Redesigning a minibinder for a Clostridium protein-tyrosine-phosphatase

The target is a protein-tyrosine-phosphatase from Clostridium.

Target sequence: MNILFVCTGNTCRSCMAEAIFNYINDNKDICSRSVGLSIVKGSVTSLNSAEIVKSKLGLDLTKRKAIQCSKDDIKNSNIILTMTSHMKDMLISAFPEEKEKIFSLNEYVGVKGDIIDPYGGTITFYEKTFFDLEKSIRLLLEKLKGDRV

Starting minibinder sequence: QREFERERERDPGDEELDKMMLKAARKLAKGGKEENKKVYKKMRKKLIERGSYRARELLPLLEFLYKVFTQ

Predicted starting complex, target first:
């Protein structure tokens, strides 16, 4: 089973989500990746995101390059989890055949609201984003354990 | 801090903008190259002129959909 986390640039929210998921997950049959809908070519993990991930998980993402989302990423992933409801709605409208596997992360796990873009905020806001992602991803992992997959 | 939060507040025109964007997404997914170019240019101009936080969030989605379905 593969899970795809989606945000805009793949330098903040979705790459943190990927790192958190793969760090906590103990099921070798499940993995996660992350992509951005519209990346800046050649961009890497934002400094604030990399600092928070290093501090919390001991992982160094400073040289991790953003990955541009493709049609194949949508078609070939088992579950697609977007950072916001708007991303989910637009992907479903454009890929209606894939609608059953496209959710916002928080919707999928029963948490109200979206994962807010920390861009332009302070390091404290990036830390809050990390905490919100960790909470939702722990719920995600519990949900996946209850699933017969 | 207050500016960061205020910028993210919902704009009065956001519902109409969301509806227009959903319609554009469906058209891009079904249309041919010439039709899609027209849909993309019209919607892109609308988002740039609007300039709201929601419009800036939607622009990357439009760019993605145009690339994916128009090649």

Every structure and outcome described here is a computed prediction, and none rests on a binding experiment.

1. What does Leu61Val do in the binder's fourth helix? Prediction: a large gain over the starting design. Leucine lies against the target's Leu37, Met87 and Met90. Valine keeps Leu37 and Met90 but lets go of Met87, while the binder's Glu57 and Leu58 come to rest on target His86. A shorter hydrophobic side chain may let the helix settle more comfortably. Val61 is carried forward.

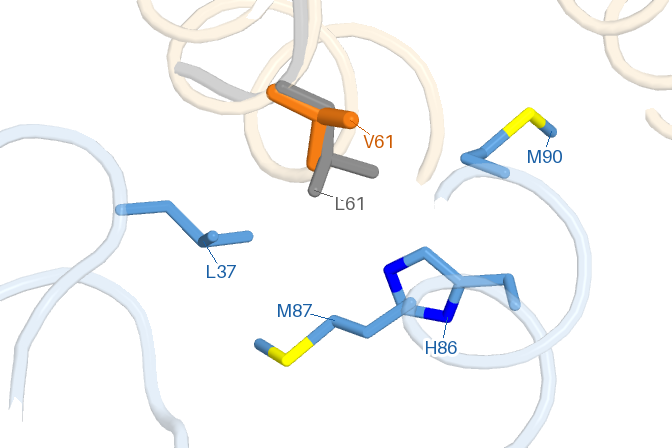
Leu61Val beside target Leu37, His86, Met87 and Met90, with the old side chain in gray, the new one in orange and target residues in blue. Dashes in these pictures mark polar contacts in a single prediction; the text counts only contacts that most of the models share.

2. How do Gln1Asn, Arg8His and Arg54Val fare together? Prediction: level with the best design so far. Asn1 hydrogen-bonds to target Thr122 and lies against Phe125. His8 keeps arginine's hydrogen bond to the backbone of target Asp117, loses the one to Tyr119 and meets Ile116. Val54 touches target His86, as arginine does. These exchanges may balance out, and none is kept.

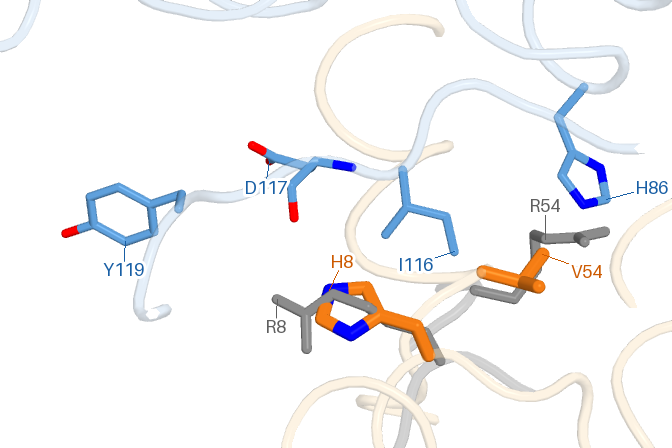
Arg8His and Arg54Val with target His86, Ile116, Asp117 and Tyr119.

3. What about Ala25Gln, Glu57Arg and Val61Met? Prediction: far inferior by the score. The model cannot place this variant reliably. Before the change, Ala25 grazes the target's Met90, Ser93 and Ala94, Glu57 meets His86, and Val61 meets Leu37 and Met90. All the replacements are larger and one reverses a charge, so crowding or repulsion is plausible, though no single substitution can be blamed.

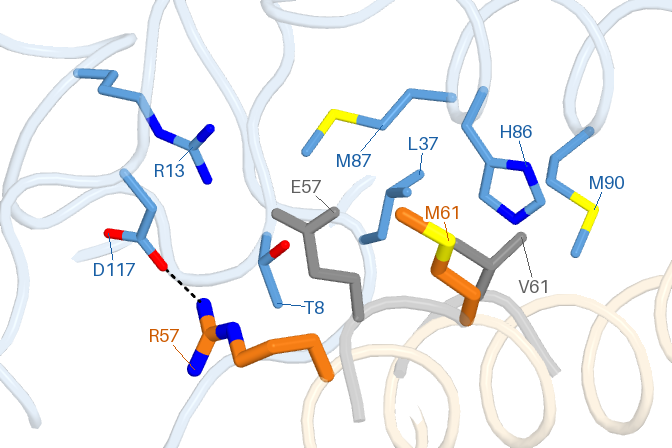
Val61Met and Glu57Arg among target residues including Arg13, Leu37, His86 and Met90.

4. What happens with Phe69Asp, near the end of the fourth helix? Prediction: much less likely to bind, by the model. The phenyl ring rests on the target's Lys71, Ala94 and Phe95, whereas aspartate only brushes Ala94. The binder's Leu22 and Arg26 also lose their hold on target Ser93. Even with a lysine nearby, this patch seems to need nonpolar surface more than a negative charge.

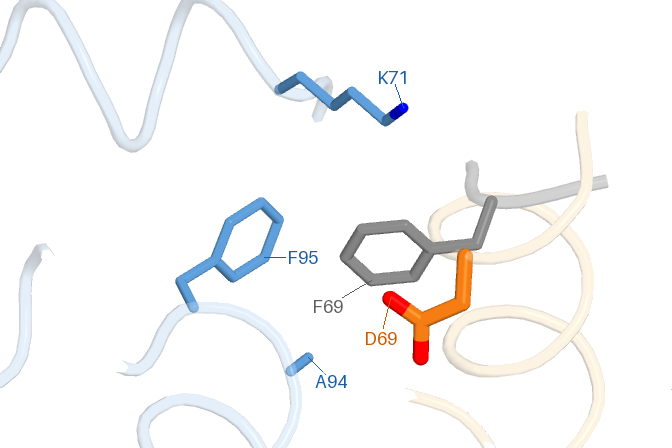
Phe69Asp beside target Lys71, Ala94 and Phe95.

5. Where do Phe4His, Arg8Asn and Ala25Tyr lead? Prediction: a large loss. No dependable complex emerges. In the first helix, Phe4 ordinarily covers the target's Pro118, Gly120, Gly121 and Phe125, and Arg8 reaches the backbone of Asp117 and Tyr119. A more polar ring and a shorter hydrogen-bond donor could loosen that grip, or tyrosine could crowd the surface around target Ser93. The variant cannot separate these possibilities.

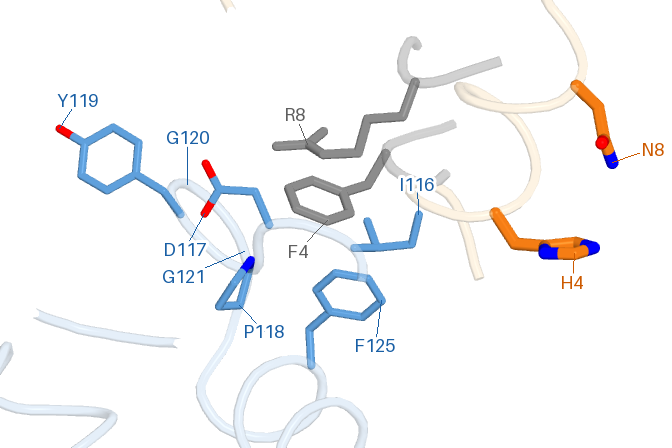
Phe4His and Arg8Asn, laid onto the earlier design's pose, with target Ile116 to Gly121 and Phe125.

6. What is the effect of Glu57His alone? Prediction: it impairs binding. Glutamate sits against target His86, while histidine instead hydrogen-bonds to Asp117. That new bond evidently does not make up for the change. Glu57 forms a salt bridge with target Arg13 in variant 2, which suggests that a flexible acid suits this neighborhood.

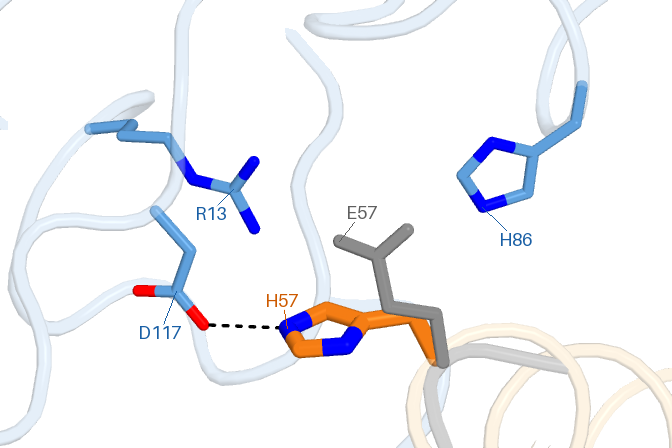
Glu57His with target Arg13, His86 and Asp117.

7. How does the binder respond to Gln1Tyr, Glu5Asp and Glu57Asp? Prediction: far inferior by the score. Tyr1 makes fuller contact with target Phe125 than glutamine does and Asp5 grazes Ile116, but the binder's Phe4 comes away from target Pro118, Gly120 and Gly121. Asp57 keeps the charge yet finds no stable partner. The displaced ring and the shortened acid are both possible causes.

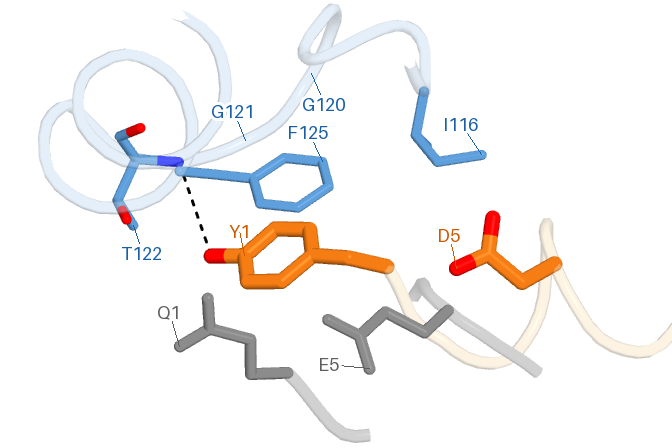
Gln1Tyr and Glu5Asp with target Ile116, Gly120, Gly121, Thr122 and Phe125, the old binder laid onto the new pose.

8. What comes of Pro60Ala, within the fourth helix? Prediction: improved binding. Both residues touch target Thr8, so the contact changes appear elsewhere: the binder's Tyr53 meets target Asp117, and Glu57 meets Thr8 and forms a salt bridge with Arg13. Proline lacks the backbone NH needed for helical hydrogen bonding, so alanine may give a more regular helix that presents these neighbors better. Ala60 joins Val61 in the best design so far.

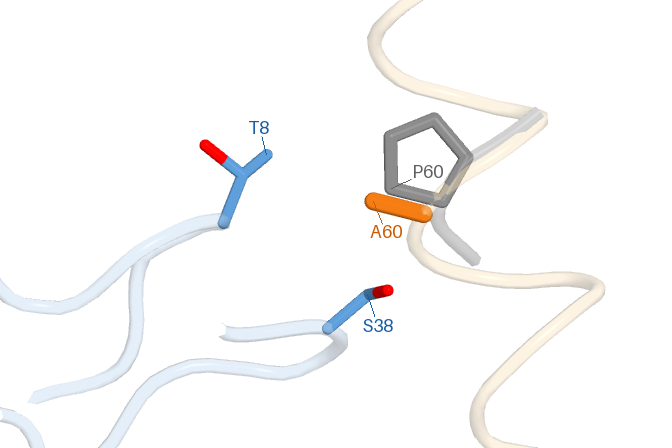
Pro60Ala beside target Thr8 and Ser38.

9. What do Arg8Gln, Arg26His and Val61Tyr bring? Prediction: a large loss. Gln8 keeps the hydrogen bond to the backbone of target Asp117 but not Tyr119, and His26 stays on Ser93. Tyr61 reaches further than valine, hydrogen-bonding to the backbone of target Met90 and Leu91. Meanwhile the binder's Glu57 and Ala60 leave target Thr8, and Ala29 leaves Ala94. The bulky ring may prop the surfaces apart, although its effect is not isolated.

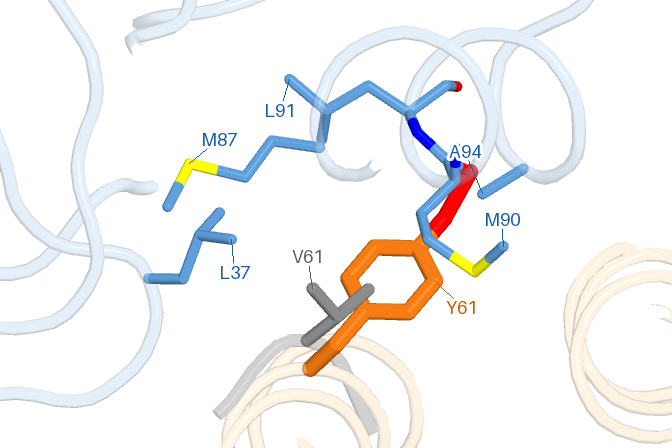
Val61Tyr among target Leu37, Met87, Met90, Leu91 and Ala94.

10. What follows from Arg8Val, Arg54Gln and Phe64Val? Prediction: this variant is much less likely to bind, by the model. Its position on the target is uncertain. Phe64 normally nestles among the target's Leu37, Cys69, Ser70, Leu91 and Phe95, a space valine probably cannot fill. Val8 cannot supply arginine's side-chain hydrogen bonds either, and the substitution at 54, beside target His86, may also play a part.

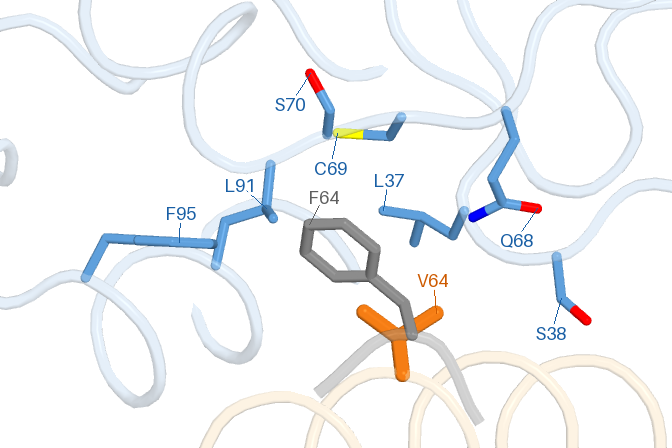
Phe64Val amid target residues including Leu37, Cys69, Ser70, Leu91 and Phe95.

11. How do Phe4Tyr, Glu5Gln and Arg54Gln compare? Prediction: no appreciable change. Tyr4 stays on target Phe125 and trades phenylalanine's broad coverage of the Pro118 to Gly121 loop for a hydrogen bond to the Pro118 backbone. Gln5 leaves target Phe125 and skims Lys128, and Gln54 still meets His86. Since Gln54 is tolerated here, it is an unlikely sole cause of the loss in variant 10. These substitutions are not kept.

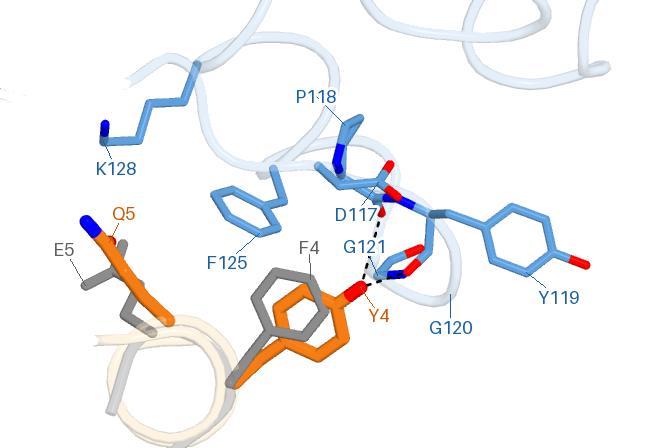
Phe4Tyr and Glu5Gln with target Asp117 to Gly121, Phe125 and Lys128.

12. What does Gln1Asn do by itself? Prediction: essentially a tie by the score. Either amide lies against target Phe125, and the binder's flexible tip seems indifferent to the small difference in length. Gln1 stays.

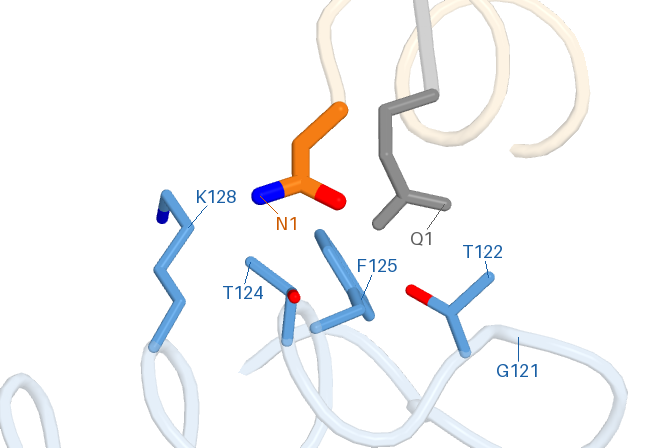
Gln1Asn near target Thr122, Thr124, Phe125 and Lys128.

13. And Leu65Ala, in the fourth helix? Prediction: it severely impairs binding. The model no longer settles on a convincing complex. Leucine's only steady target partner is Ala94, which hardly explains so large an effect. Sitting next to the binder's Phe64 and a turn from Val61 and Phe69, it may also support the hydrophobic face or the fold itself.

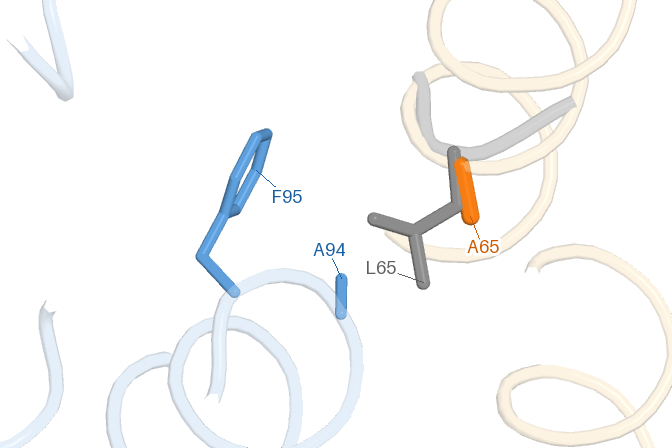
Leu65Ala beside target Ala94 and Phe95.

14. What results from Arg10Pro, Asp18Tyr and Arg54Val? Prediction: superior by the score. In the second helix, Asp18 only grazes target Met90, whereas tyrosine spreads over His86, Asp89 and Met90 and hydrogen-bonds to Asp89. Loop position 10 has no lasting target contact either way, and Val54 eases away from target His86. The binder's Glu57 shifts from target Thr8, Arg13 and His86 to Thr84 and Met87. Removing an acid near target Asp89 or stiffening the loop could help, but the credit belongs to the set, and all three are carried forward.

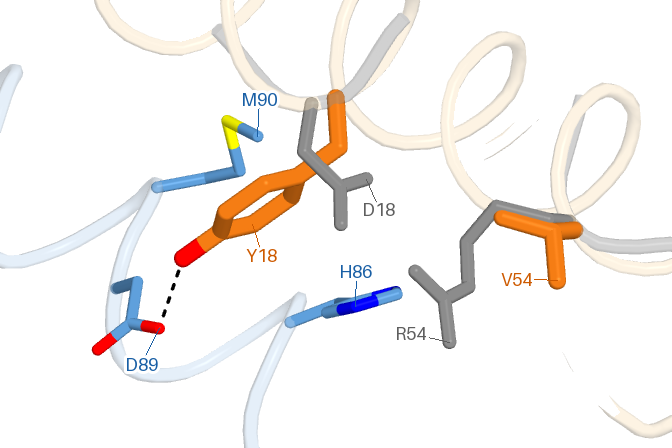
Asp18Tyr and Arg54Val with target His86, Asp89 and Met90.

15. What does Arg8His do on its own? Prediction: about as likely to bind as the best design so far. Histidine stays against target Ile116 but loses the hydrogen bonds to the backbone of Asp117 and Tyr119, while the binder's Glu57 regains target Arg13. Those hydrogen bonds therefore look dispensable here. Arg8 is retained.

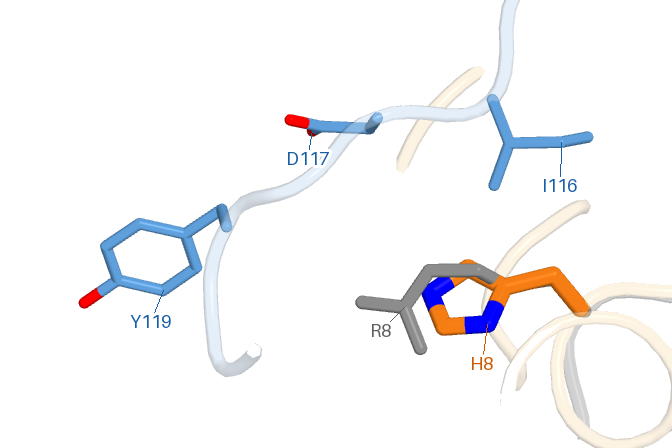
Arg8His beside target Ile116, Asp117 and Tyr119.

16. How do Gln1His, Lys67Leu and Phe69Glu perform? Prediction: a large loss. His1 keeps the target's Thr124 and Phe125 and adds Lys128, while Leu67 gives up lysine's faint touch on Gln68. Glu69 loses the ring's contacts with target Lys71, Ala94 and Phe95. The resemblance to Phe69Asp makes this acid the leading suspect, though the other substitutions may contribute.

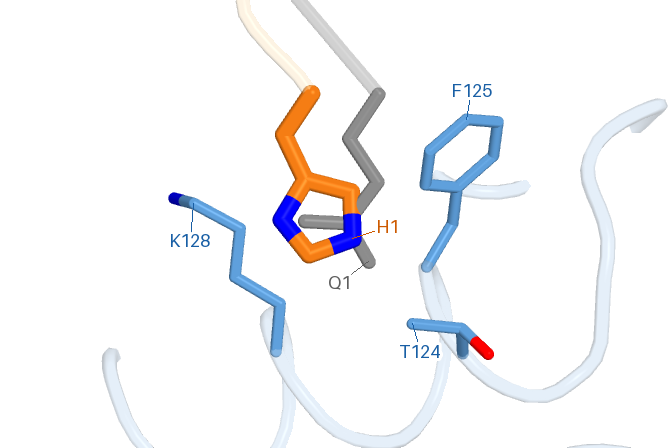
Gln1His with target Thr124, Phe125 and Lys128.

17. What is the effect of Met21Val in the second helix? Prediction: no real difference by the score. Valine touches target Met90 just as methionine does. Nearby, the binder's Tyr18 slips off that residue and Leu22 loses its backbone hydrogen bond to target Ser93, at no apparent net cost. A smaller hydrophobic group seems sufficient, but Met21 stays.

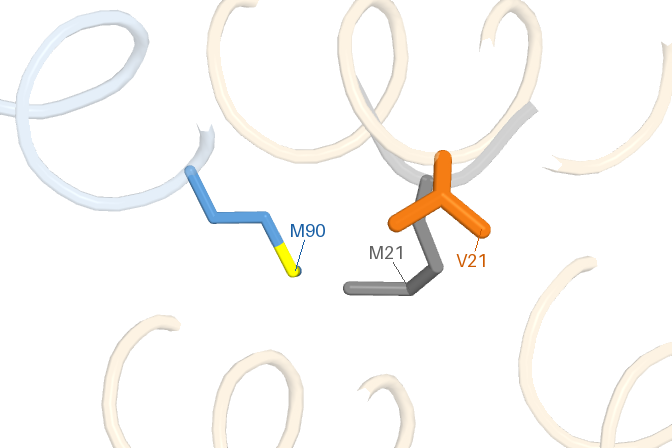
Met21Val beside target Met90.

18. What happens with Tyr18Lys? Prediction: binding is about unchanged. Lysine keeps contact with target Met90 but gives up His86 and Asp89, and the binder's Glu57 returns to target Thr8, Arg13 and His86. Tyrosine's ring and hydrogen bond thus seem unnecessary for holding the gain of variant 14. Tyr18 remains.

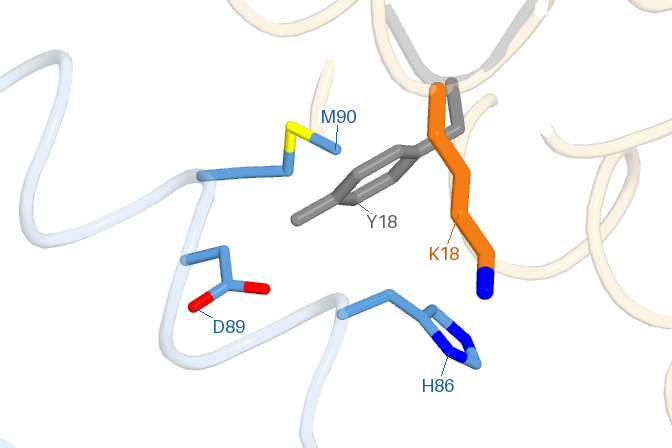
Tyr18Lys with target His86, Asp89 and Met90.

19. What about Glu5Asp alone? Prediction: neither a gain nor a loss. Glutamate lies on target Phe125 and forms a salt bridge with Lys128, while the shorter aspartate loses the bridge and only skims the ring. That ion pair apparently adds little, perhaps because water competes for it. Glu5 is kept.

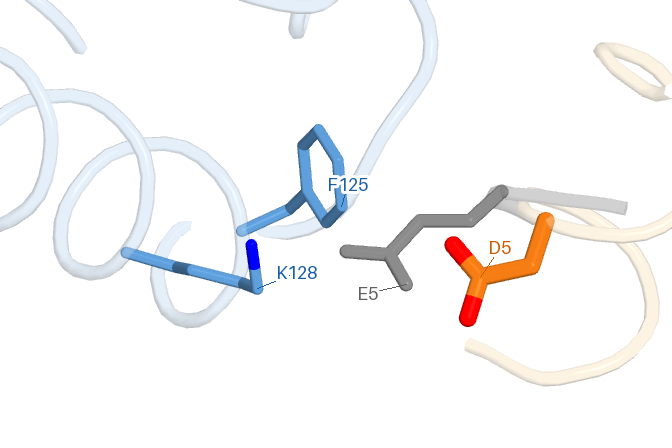
Glu5Asp beside target Phe125 and Lys128.

The best design overall is variant 14, which carries Arg10Pro, Asp18Tyr, Arg54Val, Pro60Ala and Leu61Val. It is far superior to the starting design by the score, and the model is confident of its interface.

Final sequence: QREFEREREPDPGDEELYKMMLKAARKLAKGGKEENKKVYKKMRKKLIERGSYVARELLAVLEFLYKVFTQ

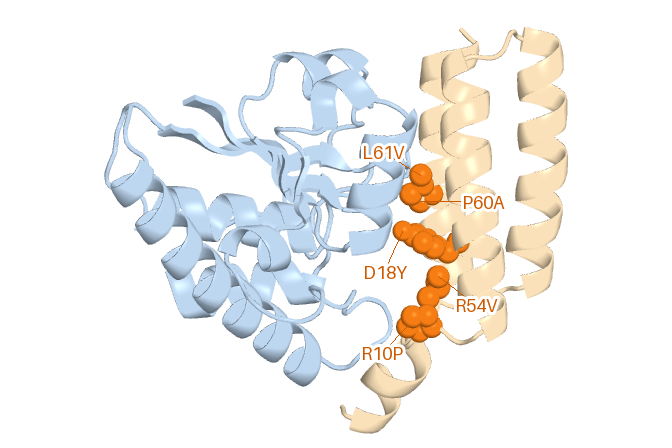
The final complex, with the target in pale blue, the binder in pale orange and the side chains that differ from the start as orange spheres.

What does this target want from a binder? The predictions favor a closely fitted hydrophobic face on the fourth helix. That means a compact valine at 61 against target Met90, leucine at 65 against Ala94, and phenylalanine at 69 over Lys71, Ala94 and Phe95. Phe64, among the target's Leu37, Cys69 and Leu91, also looks central, though it is changed only alongside other residues. Alanine is preferred to proline at 60, and glutamate is the best-supported choice at 57, within reach of target Arg13, Thr84 and His86.

Elsewhere the predictions allow more freedom. The first helix meets the target's Pro118 loop and Phe125 with phenylalanine or tyrosine at 4, and accepts arginine or histidine at 8. The second helix rests on target Met90, with tyrosine or lysine at 18, methionine or valine at 21, and leucine at 22. Positions 1, 5 and 54 tolerate several side chains.

The predictions argue against an acid at 69, alanine at 65 and histidine at 57. Bulky residues at 25 or 61 deserve caution too, although that evidence comes from combined substitutions. Overall, the model favors a snug nonpolar fit and a regular helix over extra hydrogen bonds or peripheral salt bridges.